Side-chain substitutions in a nanobody against ribosome-recycling factor

The surface this nanobody covers is helical and rich in charged side chains. It belongs to ribosome-recycling factor from Actinomycetes, a protein that helps take ribosomes apart after translation.

Target sequence: MGVNPTNDGTLIRVAVPQLTEERRRELVKQARHKGEEARVSVRNIRRKAMEELHRIRKEGEAGEDEVGRAEKDLEKTTHQYVTQIDELVKHKEGELLEV

Starting nanobody: QVQLQESGGGLVQAGGSLRLSCAASGGTVREYPMAWFRQAPGKAREFAAGISAYELDIDYEDSVKGRFTISRDNAKNTMYLQMNSLKPEDTAVYYCAAAKRSVFGEWYKLSNYNYWGKGTQVTVSS

Structure prediction before any mutation:
Amino acid sequence: MGVNPTNDGTLIRVAVPQLTEERRRELVKQARHKGEEARVSVRNIRRKAMEELHRIRKEGEAGEDEVGRAEKDLEKTTHQYVTQIDELVKHKEGELLEV
Amino acid sequence: QVQLQESGGGLVQAGGSLRLSCAASGGTVREYPMAWFRQAPGKAREFAAGISAYELDIDYEDSVKGRFTISRDNAKNTMYLQMNSLKPEDTAVYYCAAAKRSVFGEWYKLSNYNYWGKGTQVTVSS
Repeated sequence: MGVNPTNDGTLIRVAVPQLTEERRRELVKQARHKGEEARVSVRNIRRKAMEELHRIRKEGEAGEDEVGRAEKDLEKTTHQYVTQIDELVKHKEGELLEV
Repeated sequence: QVQLQESGGGLVQAGGSLRLSCAASGGTVREYPMAWFRQAPGKAREFAAGISAYELDIDYEDSVKGRFTISRDNAKNTMYLQMNSLKPEDTAVYYCAAAKRSVFGEWYKLSNYNYWGKGTQVTVSS
């Protein structure tokens, strides 16, 4: 796919190839896939951190209240990142489909 | 104080489906891990399925994996259990439970849960 400039007498325009509707839908699928990969990665990081907090509590390395606060913060932060990923994917879908 | 109320139990033939609901009132459970337990006649109350705050971790007892699906709708302050391909062995009183703190992957441990429903009967006939 190339760029095919035209000249209409008063200005020079460069015609940029438009994405077909089919091509846009493929890019949307890729964006959704990348979003799912990111969500999985964030959840895996959460899972590993929860396992460490469990070990810390079980071995008595920190108090119950301290571990409890860390768990709540981890859950909330993970949810915030997952939500941000969802919104980025949704925004990108809108951009790809509107053009 | 949070109160939990189960609904959706009943009699169903083997191979059938039921959907249980656990509605919370008297407070939000959005940040609480929640679980379904079941108690068959003559047996101890046993873990069936669990779901963390924000649905970030979900776990199932081995005998229900692939047949049961736990979910939650925090806007409705409600947890669900979709039960498919039911077997006579699934006959039990089903209880919902909520914990104020993480269960640390120890979903089975009854003492982790602060709030319990009164239970709903599920009976699966041959």

Residues are numbered sequentially along each chain, with no antibody scheme. At the start, the binder's CDR2 loop rests Y54 and L56 on the target around E75, while its CDR3 loop reaches target H54, R57, E64 and E71. Every structure and every effect on binding here is computed by a predictive model, and none is measured. Each candidate is built from the best design so far, called the template, and compared with it. Substitutions are always in the binder.

1. D57→S/F104→K changes both loops. D57 in CDR2 grazes target R46, and F104 in CDR3 lies against target H54, R57 and E71. In predicted standing, this set falls far below the template. The model finds no reliable placement for it. Lysine beside target R57 may be unfavorable, but the two effects cannot be separated.

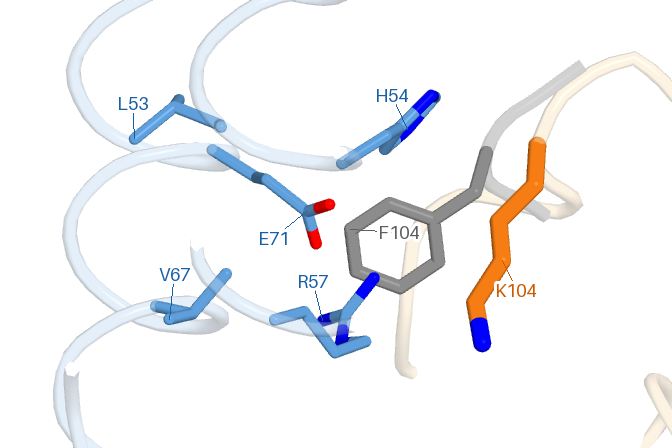
F104→K near target H54, R57 and E71, with the old side chain gray, the new one orange and target residues blue. Only one of the repeated predictions is pictured each time, with dashes for its possible hydrogen bonds; some don't hold up in repeat predictions, and the text doesn't count them.

2. R101→F replaces a CDR3 arginine that forms a salt bridge with target E64. Compared with the template, the binder shows a predicted gain in affinity and becomes the new template. F101 lies against target R57, E64 and G68. Binder S102 gains a backbone hydrogen bond to target E71, and binder F104 reaches target E51. Glycine leaves open space on a helix, and a flat ring covering that space and the neighboring side-chain stems probably outweighs an exposed ion pair.

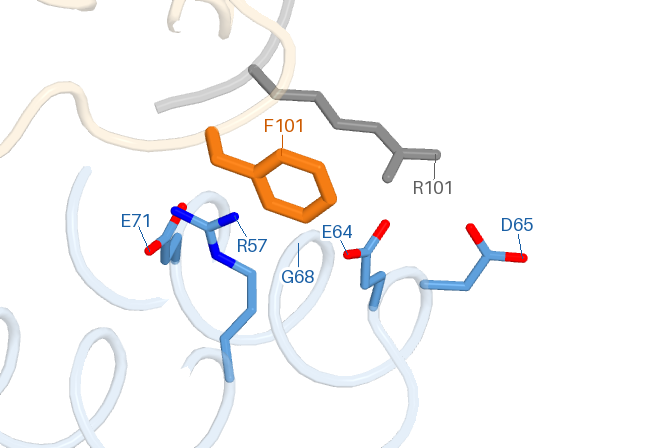
R101→F with target R57, E64, G68 and E71.

3. D57→T alters the light contact with target R46. It is a predicted loss for binding. T57 hydrogen-bonds to R46, but the binder shifts. New hydrogen bonds form to target E71, K72 and E75, while binder E31 leaves target K72, F101 leaves target R57, and S102 loses its backbone bond to E71. The added bonds apparently do not repay what the shift costs.

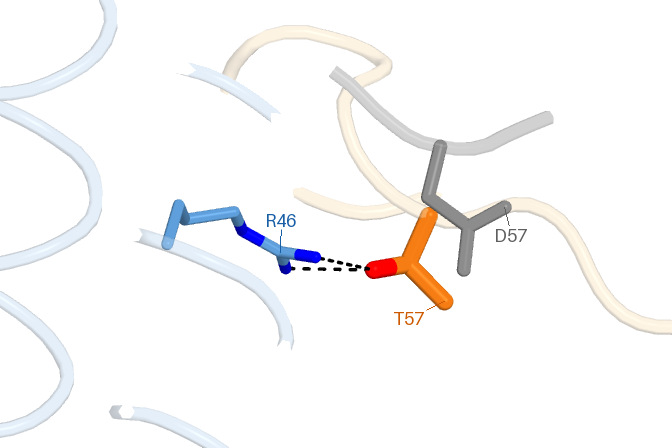
D57→T beside target R46.

4. S102→Y/F104→N is a CDR3 pair. S102 touches target M50 and bonds through its backbone to E71, while F104 lies on target E51 and H54. The set is predicted to outperform the template and is carried forward. Y102 keeps its predecessor's contacts and also leans on E71, and N104 retains only H54. Binder D57 now forms a salt bridge with target R46, and F101 reaches E71. Closer packing around E71 may explain the gain, though neither substitution can be credited alone.

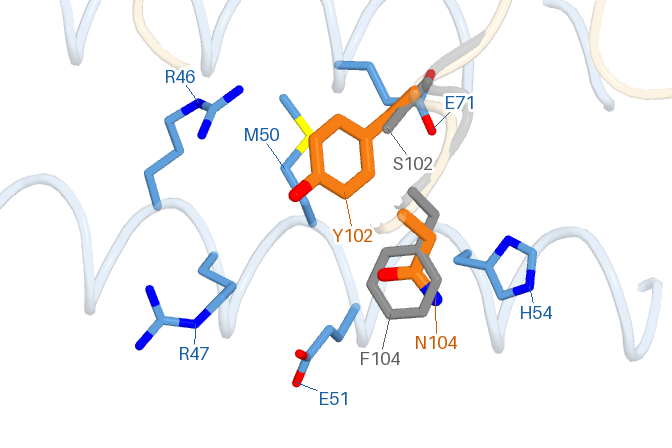
S102→Y/F104→N with target M50, E51, H54 and E71.

5. Y54→I/K100→R exchanges a CDR2 ring lying across target E75, K76 and H79, along with a CDR3 lysine that brushes target E71. Relative to the template, the binder shows a large predicted loss of affinity. No dependable pose emerges. Isoleucine may cover the helix less well than a broad ring, although the arginine could also be responsible.

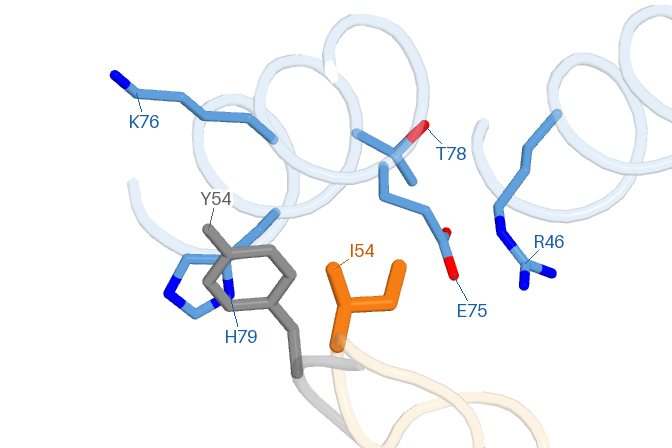
Y54→I laid onto the template's pose, near target E75, K76 and H79.

6. F101→G/N114→D removes the ring that spans target R57, E64, G68 and E71, and changes a CDR3 residue with no persistent target contact. The pair is a large predicted loss for binding. G101 only grazes E71, D114 makes no lasting contact, and binder E31 loses target K72. The stripped packing is the likelier cause, though the added charge is not tested alone.

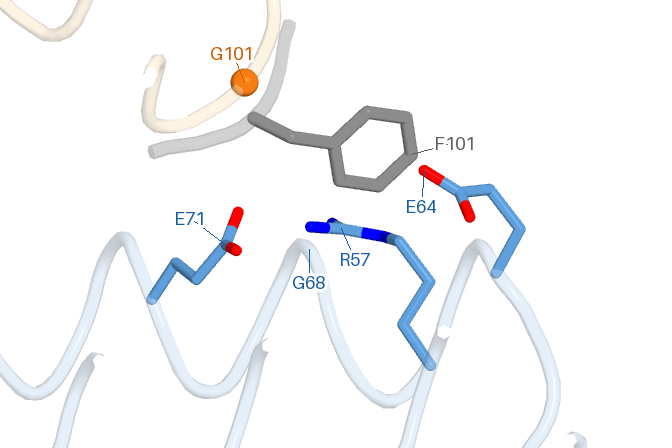
F101→G with target R57, E64, G68 and E71.

7. F101→Y/N114→D adds a hydroxyl to that same ring over target G68, again with aspartate at the non-contacting position 114. Its predicted standing is far beneath the template's. The model cannot settle on a complex. The hydroxyl may fit poorly, but this candidate and the previous one share D114, which could harm both.

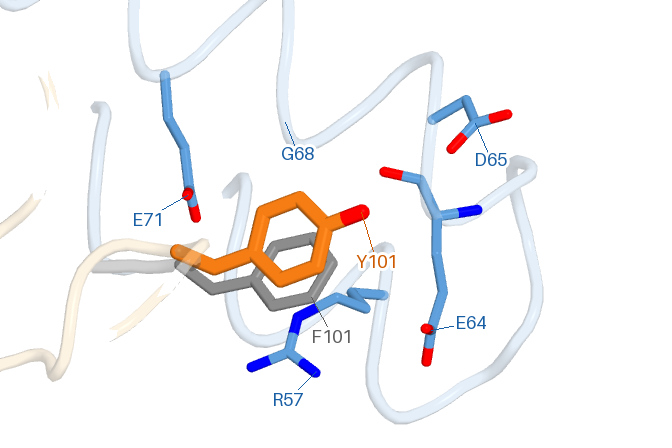
F101→Y laid onto the template's pose, near target R57, E64, G68 and E71.

8. L56→G/D57→G deletes two CDR2 side chains. L56 sits against target R46, E75 and T78, and D57 pairs with R46. Against the template, the binder shows a steep drop in predicted affinity. Its placement becomes uncertain. Adjacent glycines give up both the packing and the salt bridge, and probably loosen the loop too.

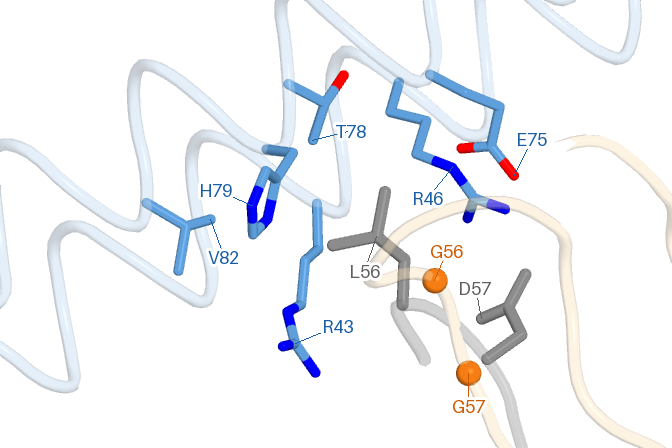
L56→G/D57→G laid onto the template's pose, near target R46, E75 and T78.

9. E55→Y changes a CDR2 glutamate in marginal contact with target R43. It is a large loss for predicted binding. Y55 finds no stable partner, and binder E31 loses target K72. The contacts explain little of so large an effect, though the acid may offer longer-range attraction to the target's arginines.

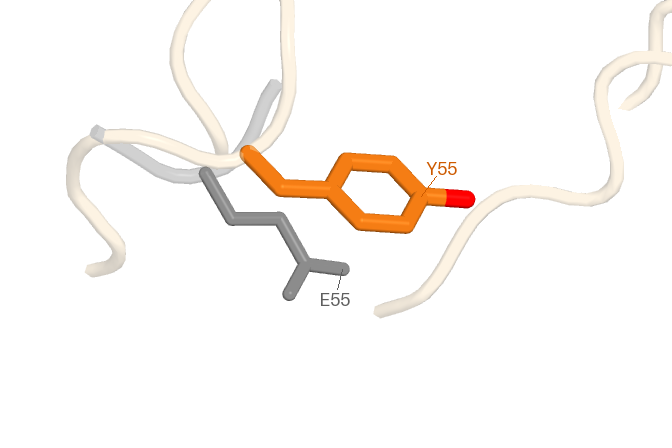
E55→Y, with no target residue close enough to be drawn.

10. K100→L replaces only the CDR3 lysine that brushes target E71. The candidate is predicted to underperform the template by a wide margin. It has no trustworthy pose. So faint a contact does not account for this, and lysine may instead support the loop's shape or complement the acidic surface nearby.

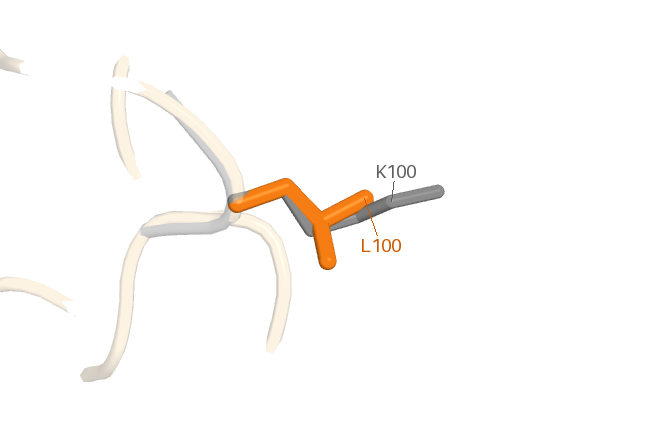
K100→L laid onto the template's pose, with no target residue close enough to be drawn.

11. F101→M puts a flexible nonpolar chain in place of the ring on target R57, E64, G68 and E71. In comparison to the template, the binder shows a predicted loss of affinity. M101 keeps R57 and reaches target V67, but gives up E64, G68 and E71. This single substitution suggests that the patch rewards a flat shape as well as hydrophobicity.

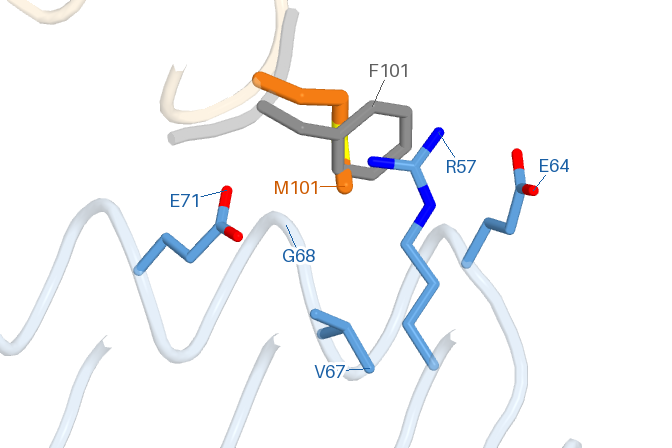
F101→M with target R57, E64, V67, G68 and E71.

12. L56→M/Y102→D changes the CDR2 leucine on target R46, E75 and T78, and the CDR3 tyrosine on target M50 and E71. The pair is a predicted gain for binding and becomes the template. M56 keeps the leucine's contacts, extends to target H79 and V82, and bonds through its backbone to E75. D102 keeps M50 and the backbone bond to E71, and takes over the R46 salt bridge from binder D57. Binder S52 and A53 gain hydrogen bonds to E75, and binder E31 forms a salt bridge with target K72 as binder Y32 withdraws from it. Longer nonpolar reach and a well-placed acid plausibly both help, but their shares are unknown.

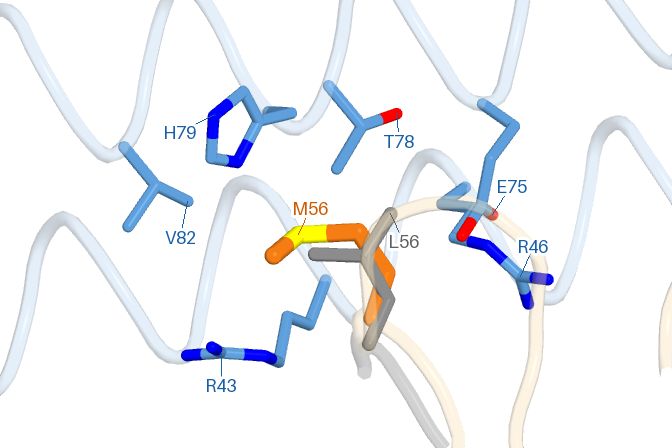
L56→M with target R46, E75, T78, H79 and V82.

13. K100→R/F101→Y alters a lysine now without lasting target contact and the ring on target R57, E64, G68 and E71. In predicted standing, the set trails the template by far. No credible placement is found. Each substitution has already appeared in another unfavorable pair, so both are suspect, yet neither is isolated.

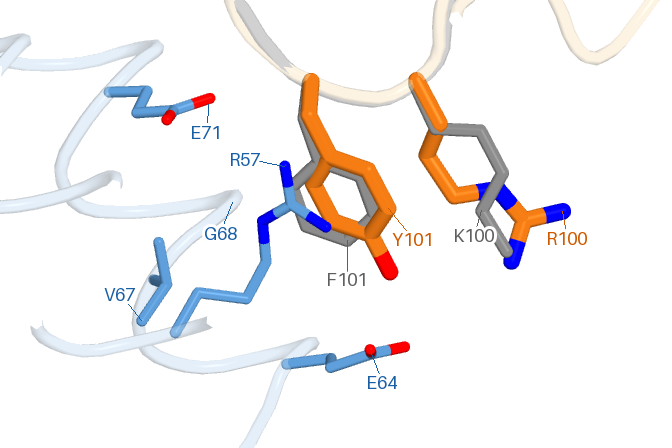
K100→R/F101→Y laid onto the template's pose, near target R57, E64, G68 and E71.

14. M56→H replaces the chain that lies among target R46, E75, T78, H79 and V82. Compared with the template, the binder shows a large loss of predicted affinity. The model cannot position it with confidence. A rigid, polar ring probably fits poorly in a space that accepts the nonpolar chains of leucine and methionine.

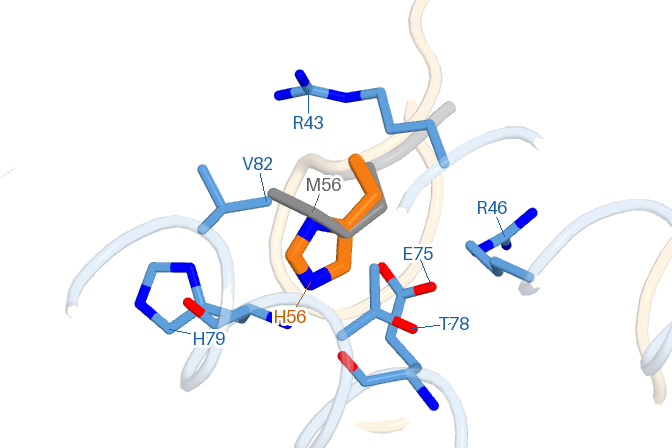
M56→H laid onto the template's pose, near target R46, E75, T78, H79 and V82.

15. K100→S/D102→S removes two CDR3 charges. K100 has no regular partner, whereas D102 pairs with target R46, touches M50 and bonds through its backbone to E71. The pair is a large predicted loss for binding. S102 keeps only the backbone bond, S100 makes no lasting contact, and binder A53 loses its bond to target E75. The missing salt bridge is a plausible cause, but position 100 has already proved sensitive by itself.

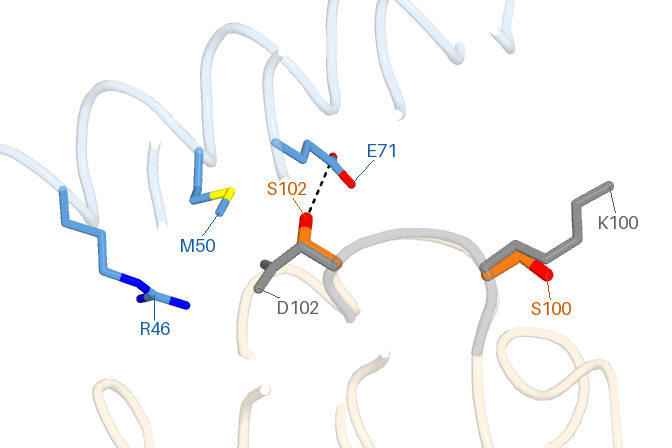
K100→S/D102→S with target R46, M50 and E71.

16. S52→N/F101→N changes the CDR2 serine that hydrogen-bonds to target E75 and the CDR3 ring over target G68. The set is predicted to stand far below the template. Its pose is unresolved. Asparagine may be too bulky at 52, too small and polar at 101, or both.

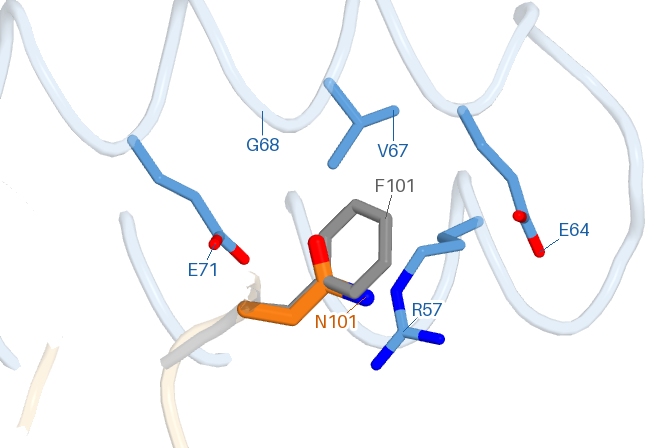
F101→N laid onto the template's pose, near target R57, E64, G68 and E71.

17. Y54→Q replaces the tyrosine that covers target E75, K76 and H79 and bonds through its backbone to E75. Relative to the template, the binder shows a large predicted loss of affinity. No convincing complex is modelled. Glutamine could in principle make the same backbone bond, so the tyrosine side chain is probably what matters, consistent with the earlier pair containing Y54→I.

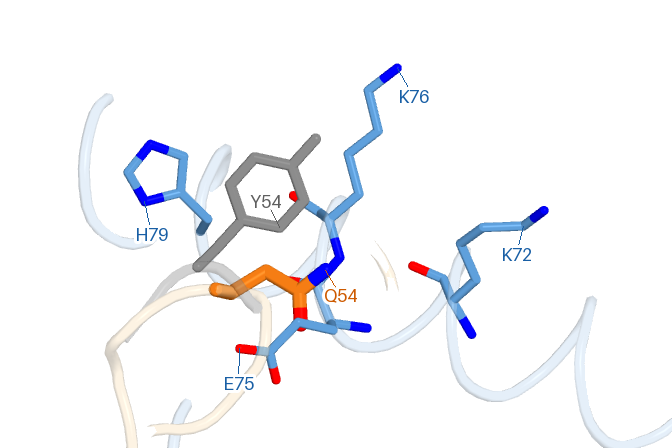
Y54→Q laid onto the template's pose, near target K72, E75, K76 and H79.

The best design overall is candidate 12, which differs from the start by L56→M/R101→F/S102→D/F104→N. Its predicted binding is far better than the starting nanobody's, although the modelled interface carries only moderate confidence.

Final nanobody: QVQLQESGGGLVQAGGSLRLSCAASGGTVREYPMAWFRQAPGKAREFAAGISAYEMDIDYEDSVKGRFTISRDNAKNTMYLQMNSLKPEDTAVYYCAAAKFDVNGEWYKLSNYNYWGKGTQVTVSS

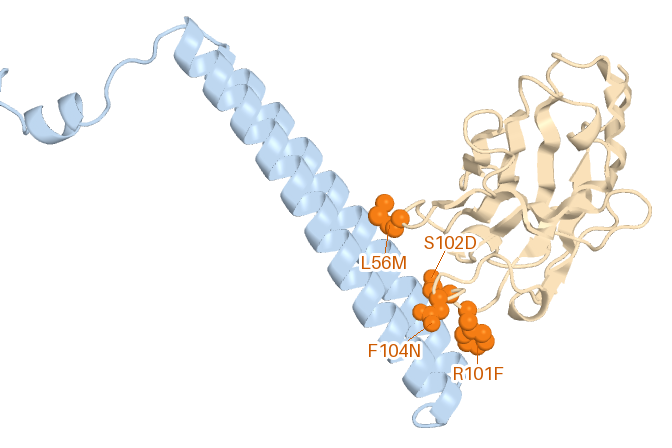
The final complex, with the target pale blue, the binder pale orange and side chains that differ from the start as orange spheres.

For this charged, helical face, the predictions favor broad packing supported by a few well-placed polar bonds. In CDR3, they favor phenylalanine at 101 over target G68, between R57, E64 and E71, and an acid at 102 that pairs with target R46 while its backbone bonds to E71. Asparagine suffices at 104, against target H54. In CDR2, they favor tyrosine at 54 across target K76 and H79, and a flexible nonpolar chain at 56 reaching toward target V82. Target E75 anchors this loop through hydrogen bonds from binder S52 and the backbone of A53, Y54 and M56, while E31 in CDR1 pairs with target K72.

The predictions disfavor giving up the rings at 54 and 101, placing histidine at 56, and putting glycines at 56 and 57 together. Tyrosine at 101 is doubtful, though it is seen only in pairs. They also favor keeping binder E55 and K100, a reminder that a residue with little target contact is not necessarily free to change.